User: How can an antibody grip a site where exposed hydrophobic side chains lie between acidic and basic patches? The target is a DNA repair protein from Bacteroidota, possibly a single domain of it.

Target: MDIVWAHFDTSEIDYRESFYALYLNQANKVLGIKKISKCGITSTLVDVRIILQAALLCNATGFIVSHNHPSENLRPSPEDFKMTKKIKDASDLLSIRLLDHLILTSTEHLSFADEGYL

Starting antibody Fv: VH: EVQLVESGGGLVQPGGSLRLSCAASGFTFSDFSMNWVRQAPGKGLEWVGEIKSKSKGGTTHYAESVKGRFTISRDDSKNSLYLQMNSLKTEDTAVYYCARQLSRGDKYDDIERGLGPWGQGTTVTVSS VL: DIVMTQTPLSLSVTPGQPASISCKSSQSLDYGDRKNFVNWVLQKPGQSPQRLIYEDSKRSSGVPDRFSGSGSGTDFTLKISRVEAEDVGVYYCMQDLMPYTFGQGTKLEIK

Folding the sequences together gives this model.
Amino acid sequence: MDIVWAHFDTSEIDYRESFYALYLNQANKVLGIKKISKCGITSTLVDVRIILQAALLCNATGFIVSHNHPSENLRPSPEDFKMTKKIKDASDLLSIRLLDHLILTSTEHLSFADEGYL
Amino acid sequence: EVQLVESGGGLVQPGGSLRLSCAASGFTFSDFSMNWVRQAPGKGLEWVGEIKSKSKGGTTHYAESVKGRFTISRDDSKNSLYLQMNSLKTEDTAVYYCARQLSRGDKYDDIERGLGPWGQGTTVTVSS
Amino acid sequence: DIVMTQTPLSLSVTPGQPASISCKSSQSLDYGDRKNFVNWVLQKPGQSPQRLIYEDSKRSSGVPDRFSGSGSGTDFTLKISRVEAEDVGVYYCMQDLMPYTFGQGTKLEIK
């Protein structure tokens, strides 16, 4: 989790929704972090193909996705749930595990896994 | 038998502070997230906040009405949950309940959300 | 925050008759195939709250089968098929998307 926070410190937690993926091997070592999208202030577009392409290219067995809410609201939107389901369904077909989806604000976070949303 | 016993309620003046405790028994306290819920006299239930288990990082979340004024903490070695209430207002007058999150598993369980069991409550009165 | 609105706020029932309590959320609680976010809680007179129903329709241990929960989207219902004297109290719906919110309560009384 600390790695995800550090990554957001450097780029855009202040301004707009951005979406990142953190890739892991089966020993839970970080293989890489990839910025998946940036969008206008009102939405984040996420291309599932790019998420899973990067996972395949770095031989990840699992990954964590994260995005920030500039509004400081931790509650996932209906679109966040829909996007999470798409990512999970696609990753399941490829046998690459979506381990979590994190919602970040400037000071707090919410974990889909910890809340039982996955 | 799961038991939750709140204590530390009392009368306090506006602007004052109070610390509530919840003693837990009958389950492995460290495995569960814990919650505070309050009920103003003659009113309904209002969620105050939560603290996750240590395995989930001990993360806290608060209702907007108490954010910045209330702090939830836990001591797993004492099976105890705490609520530190600062800058109290008359609208904080309520019975305060601790409640265990319904179930905790690893991230792969069908984790039940929701609350229960509940303690008996402790009364906080904020009055001049 | 998601507002939960209960109707009726008070209900007076003859023993043995059915009762029904409605709870409406301010937004849909159907999040893809995840839609098990509603709980029902009973607070009997002089007692602390107790959970009756979780995940919309699942009864907690020890809850009689005359209690049933149903609903989807914004509309949720708790039904008691035959009210008994021990069912007196205040019923709350609650949604457990964070932050958790409760309805105003429905007081059930015996005629």

Advisor: It has to cover nonpolar surface without stranding charges away from water or partners. All structures and outcomes here come from computational predictions of the interface, not measurements. Numbering is sequential along each chain; H: and L: mark the antibody's heavy and light chains, and target residues have no prefix.

User: The first round makes H:Arg113Thr, L:Gln27Tyr and L:Tyr31Ile. H:Arg113 hydrogen-bonds to Gly116's backbone and touches Tyr117, L:Gln27 grazes Arg75 and Pro78, and L:Tyr31 covers Ser77, Pro78 and Phe81. What happens?

Advisor: It scores about level with the start, which stays. L:Tyr27 meets Pro78, perhaps offsetting losses: H:Thr113 has no stable partner and L:Ile31 keeps only Phe81.

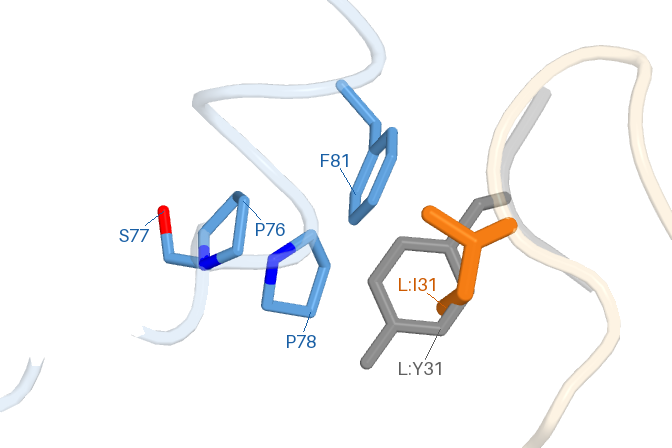
L:Tyr31Ile beside Pro78 and Phe81, with the old side chain gray, the new orange and target residues blue. In every panel, a dashed line is a polar contact in that particular model; only those that persist from model to model count as bonds in the text.

User: What about H:Lys56His, L:Arg34Ile and L:Met98Glu? H:Lys56 rests on Asp114, L:Arg34 hydrogen-bonds to the backbone from Gly116 to Leu118, and L:Met98 lies against Leu74 and Leu110.

Advisor: The variant is predicted to bind worse, with no reliable placement. Putting a carboxylate against leucines may be costly.

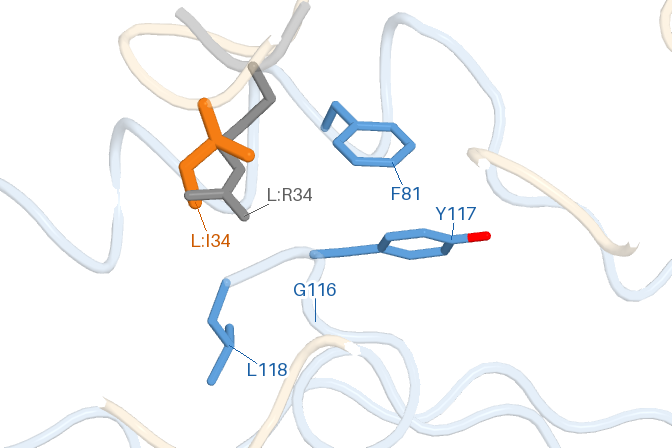
L:Arg34Ile overlaid on the earlier pose, near Phe81 and Tyr117.

User: And H:Lys52Gln, L:Asp33Tyr and L:Met98Ile? Besides that leucine contact, these alter salt bridges from H:Lys52 to Glu115 and L:Asp33 to Lys85.

Advisor: This scores below the start. Its pose is uncertain, but neutral replacements cannot keep either bridge.

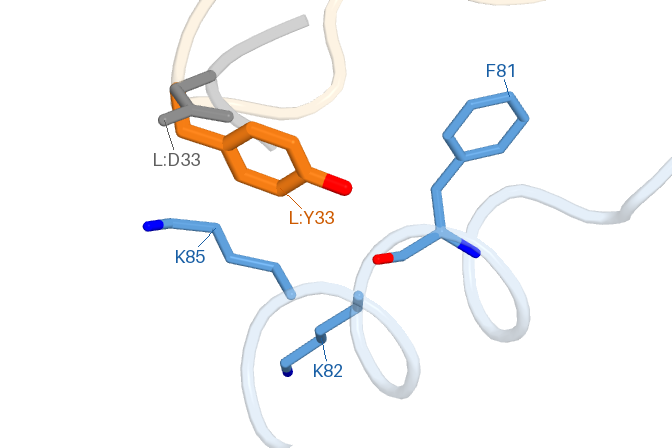
L:Asp33Tyr overlaid on the earlier pose, near Phe81 and Lys85.

User: H:Lys52Arg changes Glu115's partner, while H:Leu115Asp and L:Asp56Asn change residues without stable contacts. How do they fare?

Advisor: Together they are predicted to weaken binding. Arginine keeps the charge, and no dependable pose explains the decline.

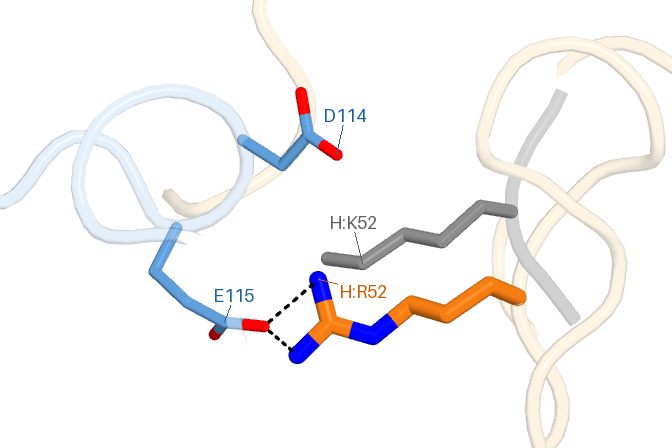
H:Lys52Arg near Asp114 and Glu115.

User: What of H:Arg113Gln, L:Tyr31Ser and L:Asp33Tyr, at the contacts with Gly116, Phe81 and Lys85 respectively?

Advisor: They give a poorer predicted binder that cannot be placed confidently. Serine may be too small to cover Phe81.

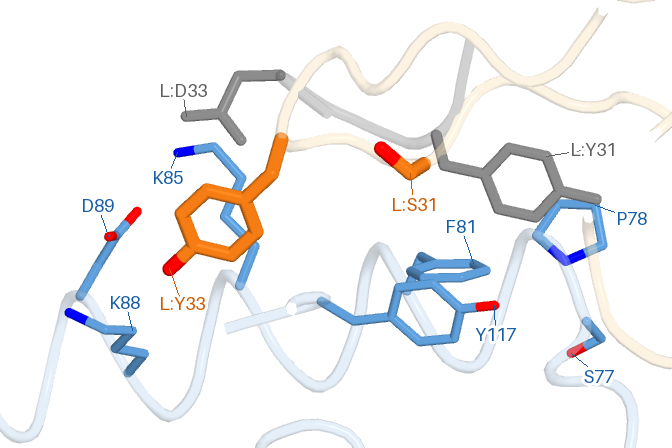
L:Asp33Tyr and L:Tyr31Ser near Pro78, Phe81 and Lys85.

User: Consider L:Arg34Val, L:Leu97Tyr and L:Pro99Ser. L:Arg34 holds the target's C-terminal backbone, L:Leu97 touches Phe81 and Tyr117, and L:Pro99 brushes Arg75.

Advisor: The start again scores above the variant, whose pose is unresolved. Valine cannot form arginine's side-chain hydrogen bonds, and tyrosine might crowd leucine's space.

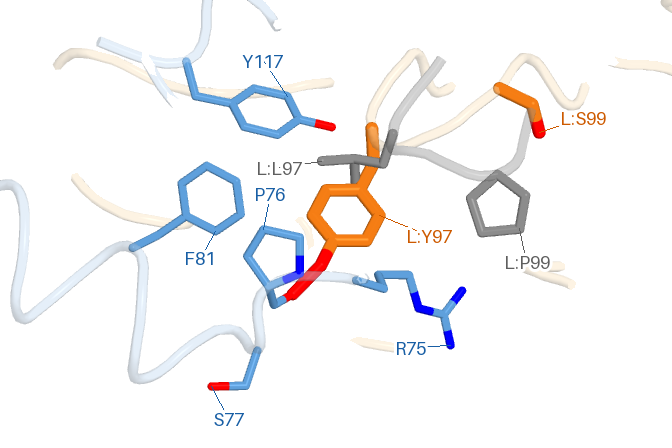
L:Leu97Tyr and L:Pro99Ser near Arg75, Phe81 and Tyr117.

User: And H:Tyr108Asp, L:Arg34Trp and L:Met98Phe? H:Tyr108 has no lasting contact; the others meet that backbone and the leucine pair.

Advisor: This is predicted to bind far better and becomes the best design so far. L:Trp34 spreads over Phe81, Thr84, Lys85 and Tyr117, hydrogen-bonding to Tyr117's backbone. L:Phe98 keeps the leucine contacts, H:Asp108 remains unengaged, and H:Arg113 loses its Gly116 bond. More buried nonpolar surface probably helps, though no edit is isolated.

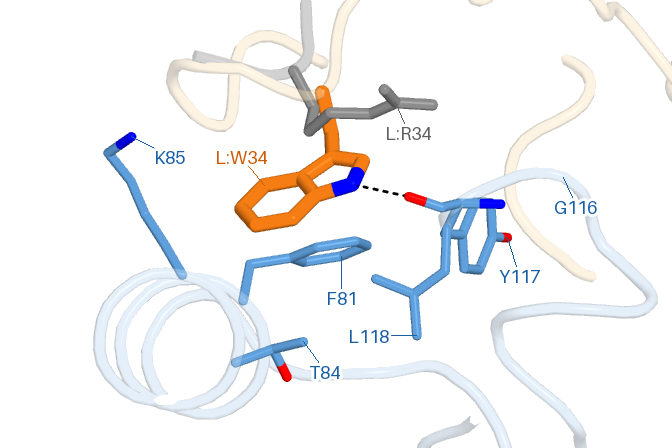
L:Arg34Trp near Phe81, Thr84, Lys85 and Tyr117.

User: From there, what do H:Glu50Ile, H:Lys56Met and H:Arg113Ser do? H:Glu50 sits near the like-charged Glu115, H:Lys56 now hydrogen-bonds to Asp114's backbone, and H:Arg113 skims Glu115 through Tyr117.

Advisor: They are predicted to weaken binding greatly, leaving no trustworthy pose. Losing lysine's hydrogen bond may outweigh any relief of repulsion.

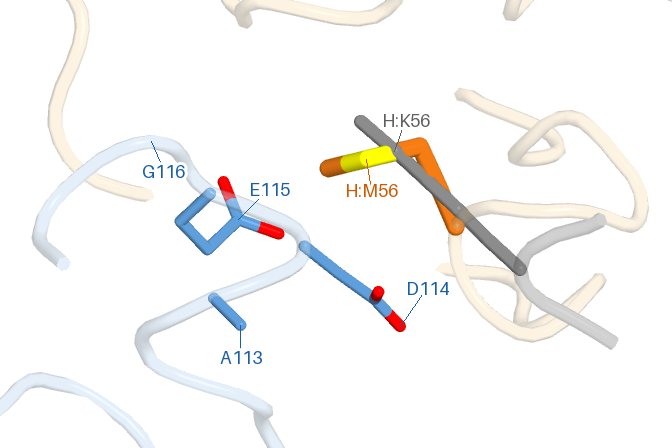
H:Lys56Met overlaid on the earlier pose, near Asp114 and Glu115.

User: How about L:Asp33Tyr, L:Trp34Met and L:Leu97Ile? These replace the Lys85 salt bridge, tryptophan's broad contact, and leucine's packing against Arg75, Phe81 and Tyr117.

Advisor: The result is a better predicted binder, and all three edits carry forward. L:Tyr33 covers Phe81 and Lys85 and takes over the bond to Tyr117's backbone. L:Met34 touches Phe81 and Tyr117, while L:Ile97 makes only glancing contact. Since L:Asp33Tyr also appears in two losing rounds, its value may depend on its neighbours.

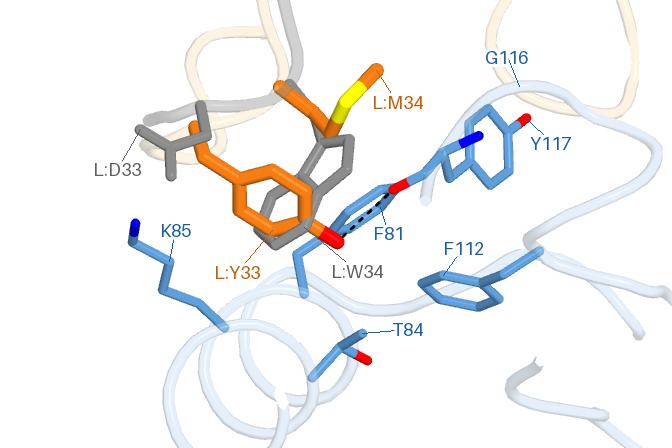
L:Trp34Met and L:Asp33Tyr near Phe81, Lys85 and Tyr117.

User: Next come L:Gln27Met, L:Phe37Tyr and L:Phe98Met. L:Gln27 now hydrogen-bonds to Arg75, L:Phe37 grazes Tyr117, and L:Phe98 covers the leucines.

Advisor: This scores below the best design so far. L:Met27 reaches Pro78, L:Tyr37 meets Tyr117 and L:Met98 retains the leucines, but L:Tyr33 trades Phe81 and its Tyr117 bond for Lys88. Methionine may fill the leucine patch less snugly than a ring.

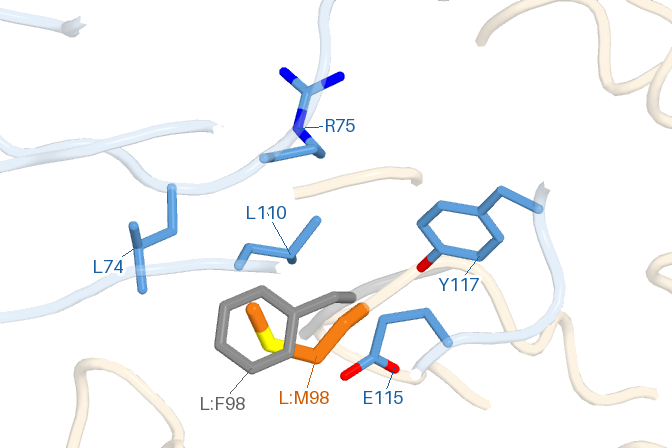
L:Phe98Met near Leu74 and Leu110.

User: What follows from H:Lys52Val, L:Tyr31His and L:Tyr33Gly? The lysine pairs with Glu115, and the tyrosines together cover Pro78, Phe81 and Lys85.

Advisor: The design is predicted to bind worse, and its pose moves. H:Val52 touches Asp114, L:His31 keeps Pro78 and Phe81, and L:Gly33 scarcely reaches Lys85. The missing salt bridge and ring are plausible causes.

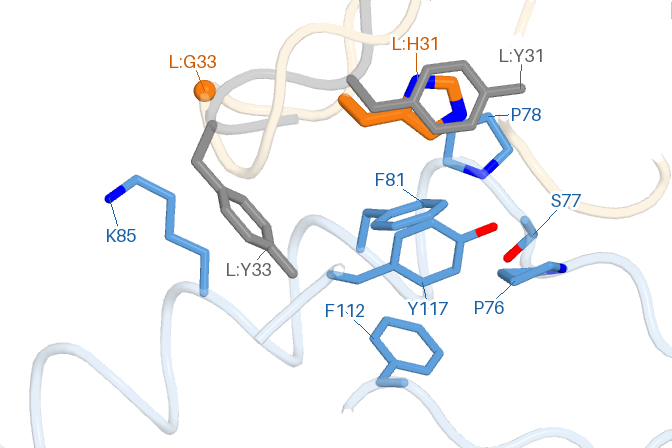
L:Tyr31His and L:Tyr33Gly near Pro78, Phe81 and Lys85.

User: And L:Gln27Met, L:Asp30Glu and L:Asn36Gly? Only the glutamine has a steady partner, Arg75.

Advisor: These are predicted to strengthen binding and are kept. L:Met27 lies against Pro78 and Phe81, while L:Glu30 and L:Gly36 stay unengaged. L:Tyr31 gains Lys82, H:Arg113 regains its Gly116 bond, and L:Tyr33 again trades Phe81 and Tyr117 for Lys88. L:Gln27Met also features in a losing round, so loop reshaping by its companions may matter.

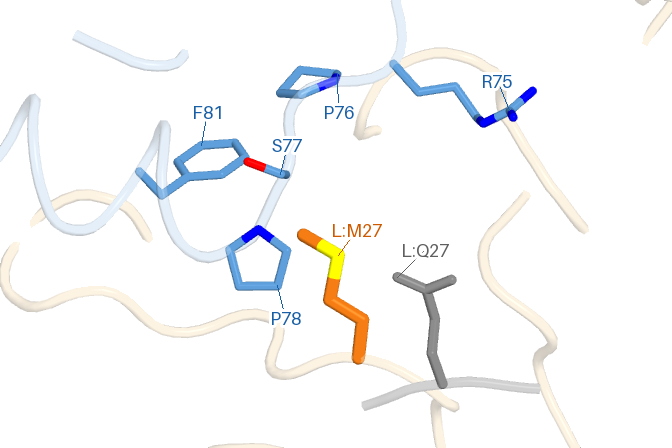
L:Gln27Met near Arg75, Pro78 and Phe81.

User: What about H:Glu50Asp, H:Lys56Thr and L:Ile97Tyr? H:Glu50 still neighbours Glu115, H:Lys56 bonds to Asp114, and L:Ile97 now rests on Pro76 and Phe81.

Advisor: That makes a far poorer predicted binder. L:Tyr97 adds packing and hydrogen bonds, but the pose shifts and L:Met27 loses Pro78 and Phe81. H:Thr56 lacks the Asp114 bond, and H:Asp50 still faces a like charge. The larger ring may gain contacts at its neighbours' expense.

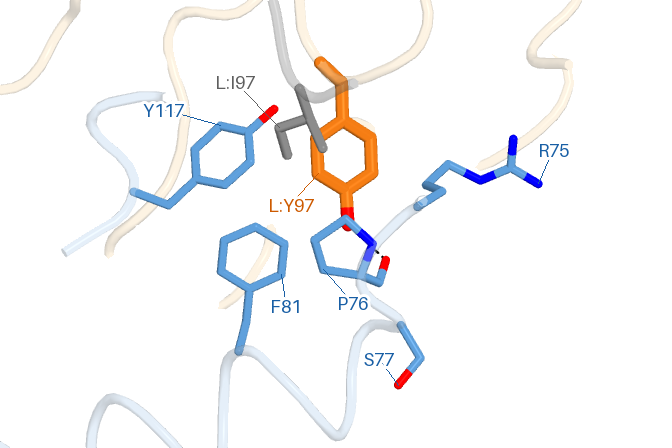
L:Ile97Tyr near Pro76, Phe81 and Tyr117.

User: How do H:Lys56Asn, H:Arg113Thr and L:Phe98Val fare? The old residues respectively bond to Asp114, bond to Gly116, and cover Leu74, Arg75 and Leu110.

Advisor: They score far below the best design so far. Both hydrogen bonds vanish, and L:Val98 keeps only its backbone bond to Tyr117, despite new contacts elsewhere. Valine is probably too short for the leucine patch.

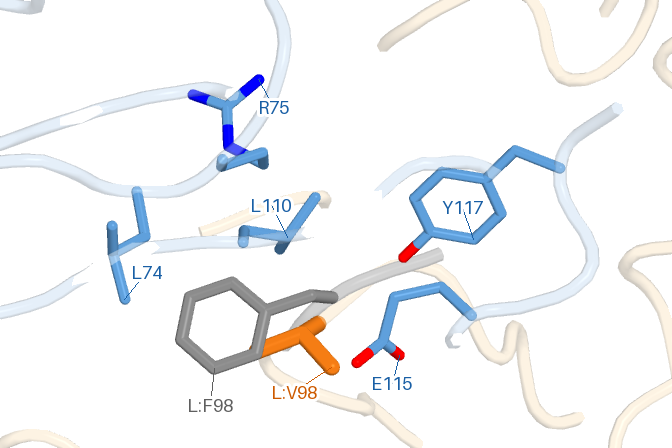
L:Phe98Val near Leu74, Leu110 and Tyr117.

User: And H:Glu112Asp, L:Tyr31Phe and L:Phe98Tyr? H:Glu112 brushes Asp114 through Gly116, L:Tyr31 touches Pro78, Phe81 and Lys82, and L:Phe98 occupies the leucine patch.

Advisor: This variant is predicted to bind far worse. H:Asp112 and L:Tyr98 keep their predecessors' contacts, but L:Phe31 loses Lys82, L:Met27 loses Phe81, L:Met34 loses Phe112 and L:Ile97 loses Pro76. A hydroxyl may be unwelcome near the leucines yet useful near Lys82, though these effects cannot be separated.

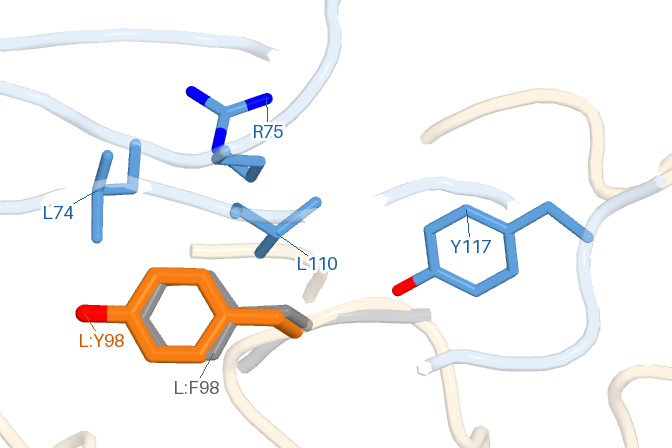
L:Phe98Tyr near Leu74, Arg75 and Leu110.

User: Which design is best overall?

Advisor: The round twelve design, which scores far above the start and has a confidently predicted interface. It carries H:Tyr108Asp, L:Gln27Met, L:Asp30Glu, L:Asp33Tyr, L:Arg34Met, L:Asn36Gly, L:Leu97Ile and L:Met98Phe.

Its sequence: VH: EVQLVESGGGLVQPGGSLRLSCAASGFTFSDFSMNWVRQAPGKGLEWVGEIKSKSKGGTTHYAESVKGRFTISRDDSKNSLYLQMNSLKTEDTAVYYCARQLSRGDKDDDIERGLGPWGQGTTVTVSS VL: DIVMTQTPLSLSVTPGQPASISCKSSMSLEYGYMKGFVNWVLQKPGQSPQRLIYEDSKRSSGVPDRFSGSGSGTDFTLKISRVEAEDVGVYYCMQDIFPYTFGQGTKLEIK

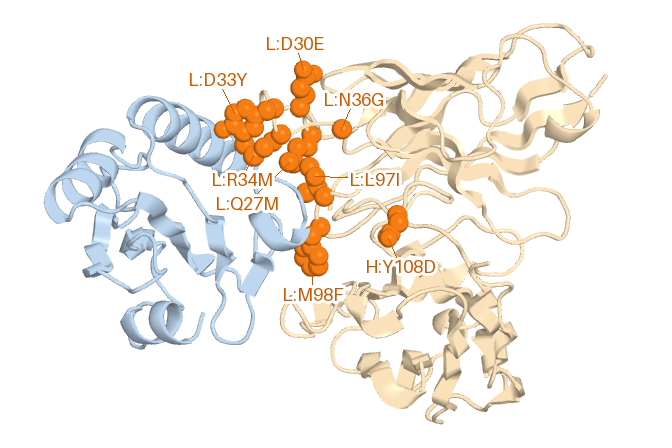
The final complex, with the target pale blue, the binder pale orange and side chains that differ from the start as orange spheres.

User: So what does this target want from a binder?

Advisor: Because the edits come in groups, individual preferences are inferences. The predictions favor hydrophobic and aromatic cover along the helix around Phe81, from L:Met27, L:Tyr31, L:Tyr33 and L:Met34. They also favor an aliphatic side chain at L:97, and phenylalanine at L:98 against Leu74 and Leu110, its backbone bonded to Tyr117.

Along the acidic edge, they favor keeping H:Lys52 for Glu115 and H:Lys56 for Asp114. H:His61 bonds to His109's backbone and H:Lys67 pairs with Glu108, though neither is varied. The choices to avoid, seen only in poorer predicted binders, are replacing H:Lys52 or H:Lys56, beta-branched residues at L:34, tyrosine at L:97, and short, charged or hydroxyl-bearing side chains at L:98.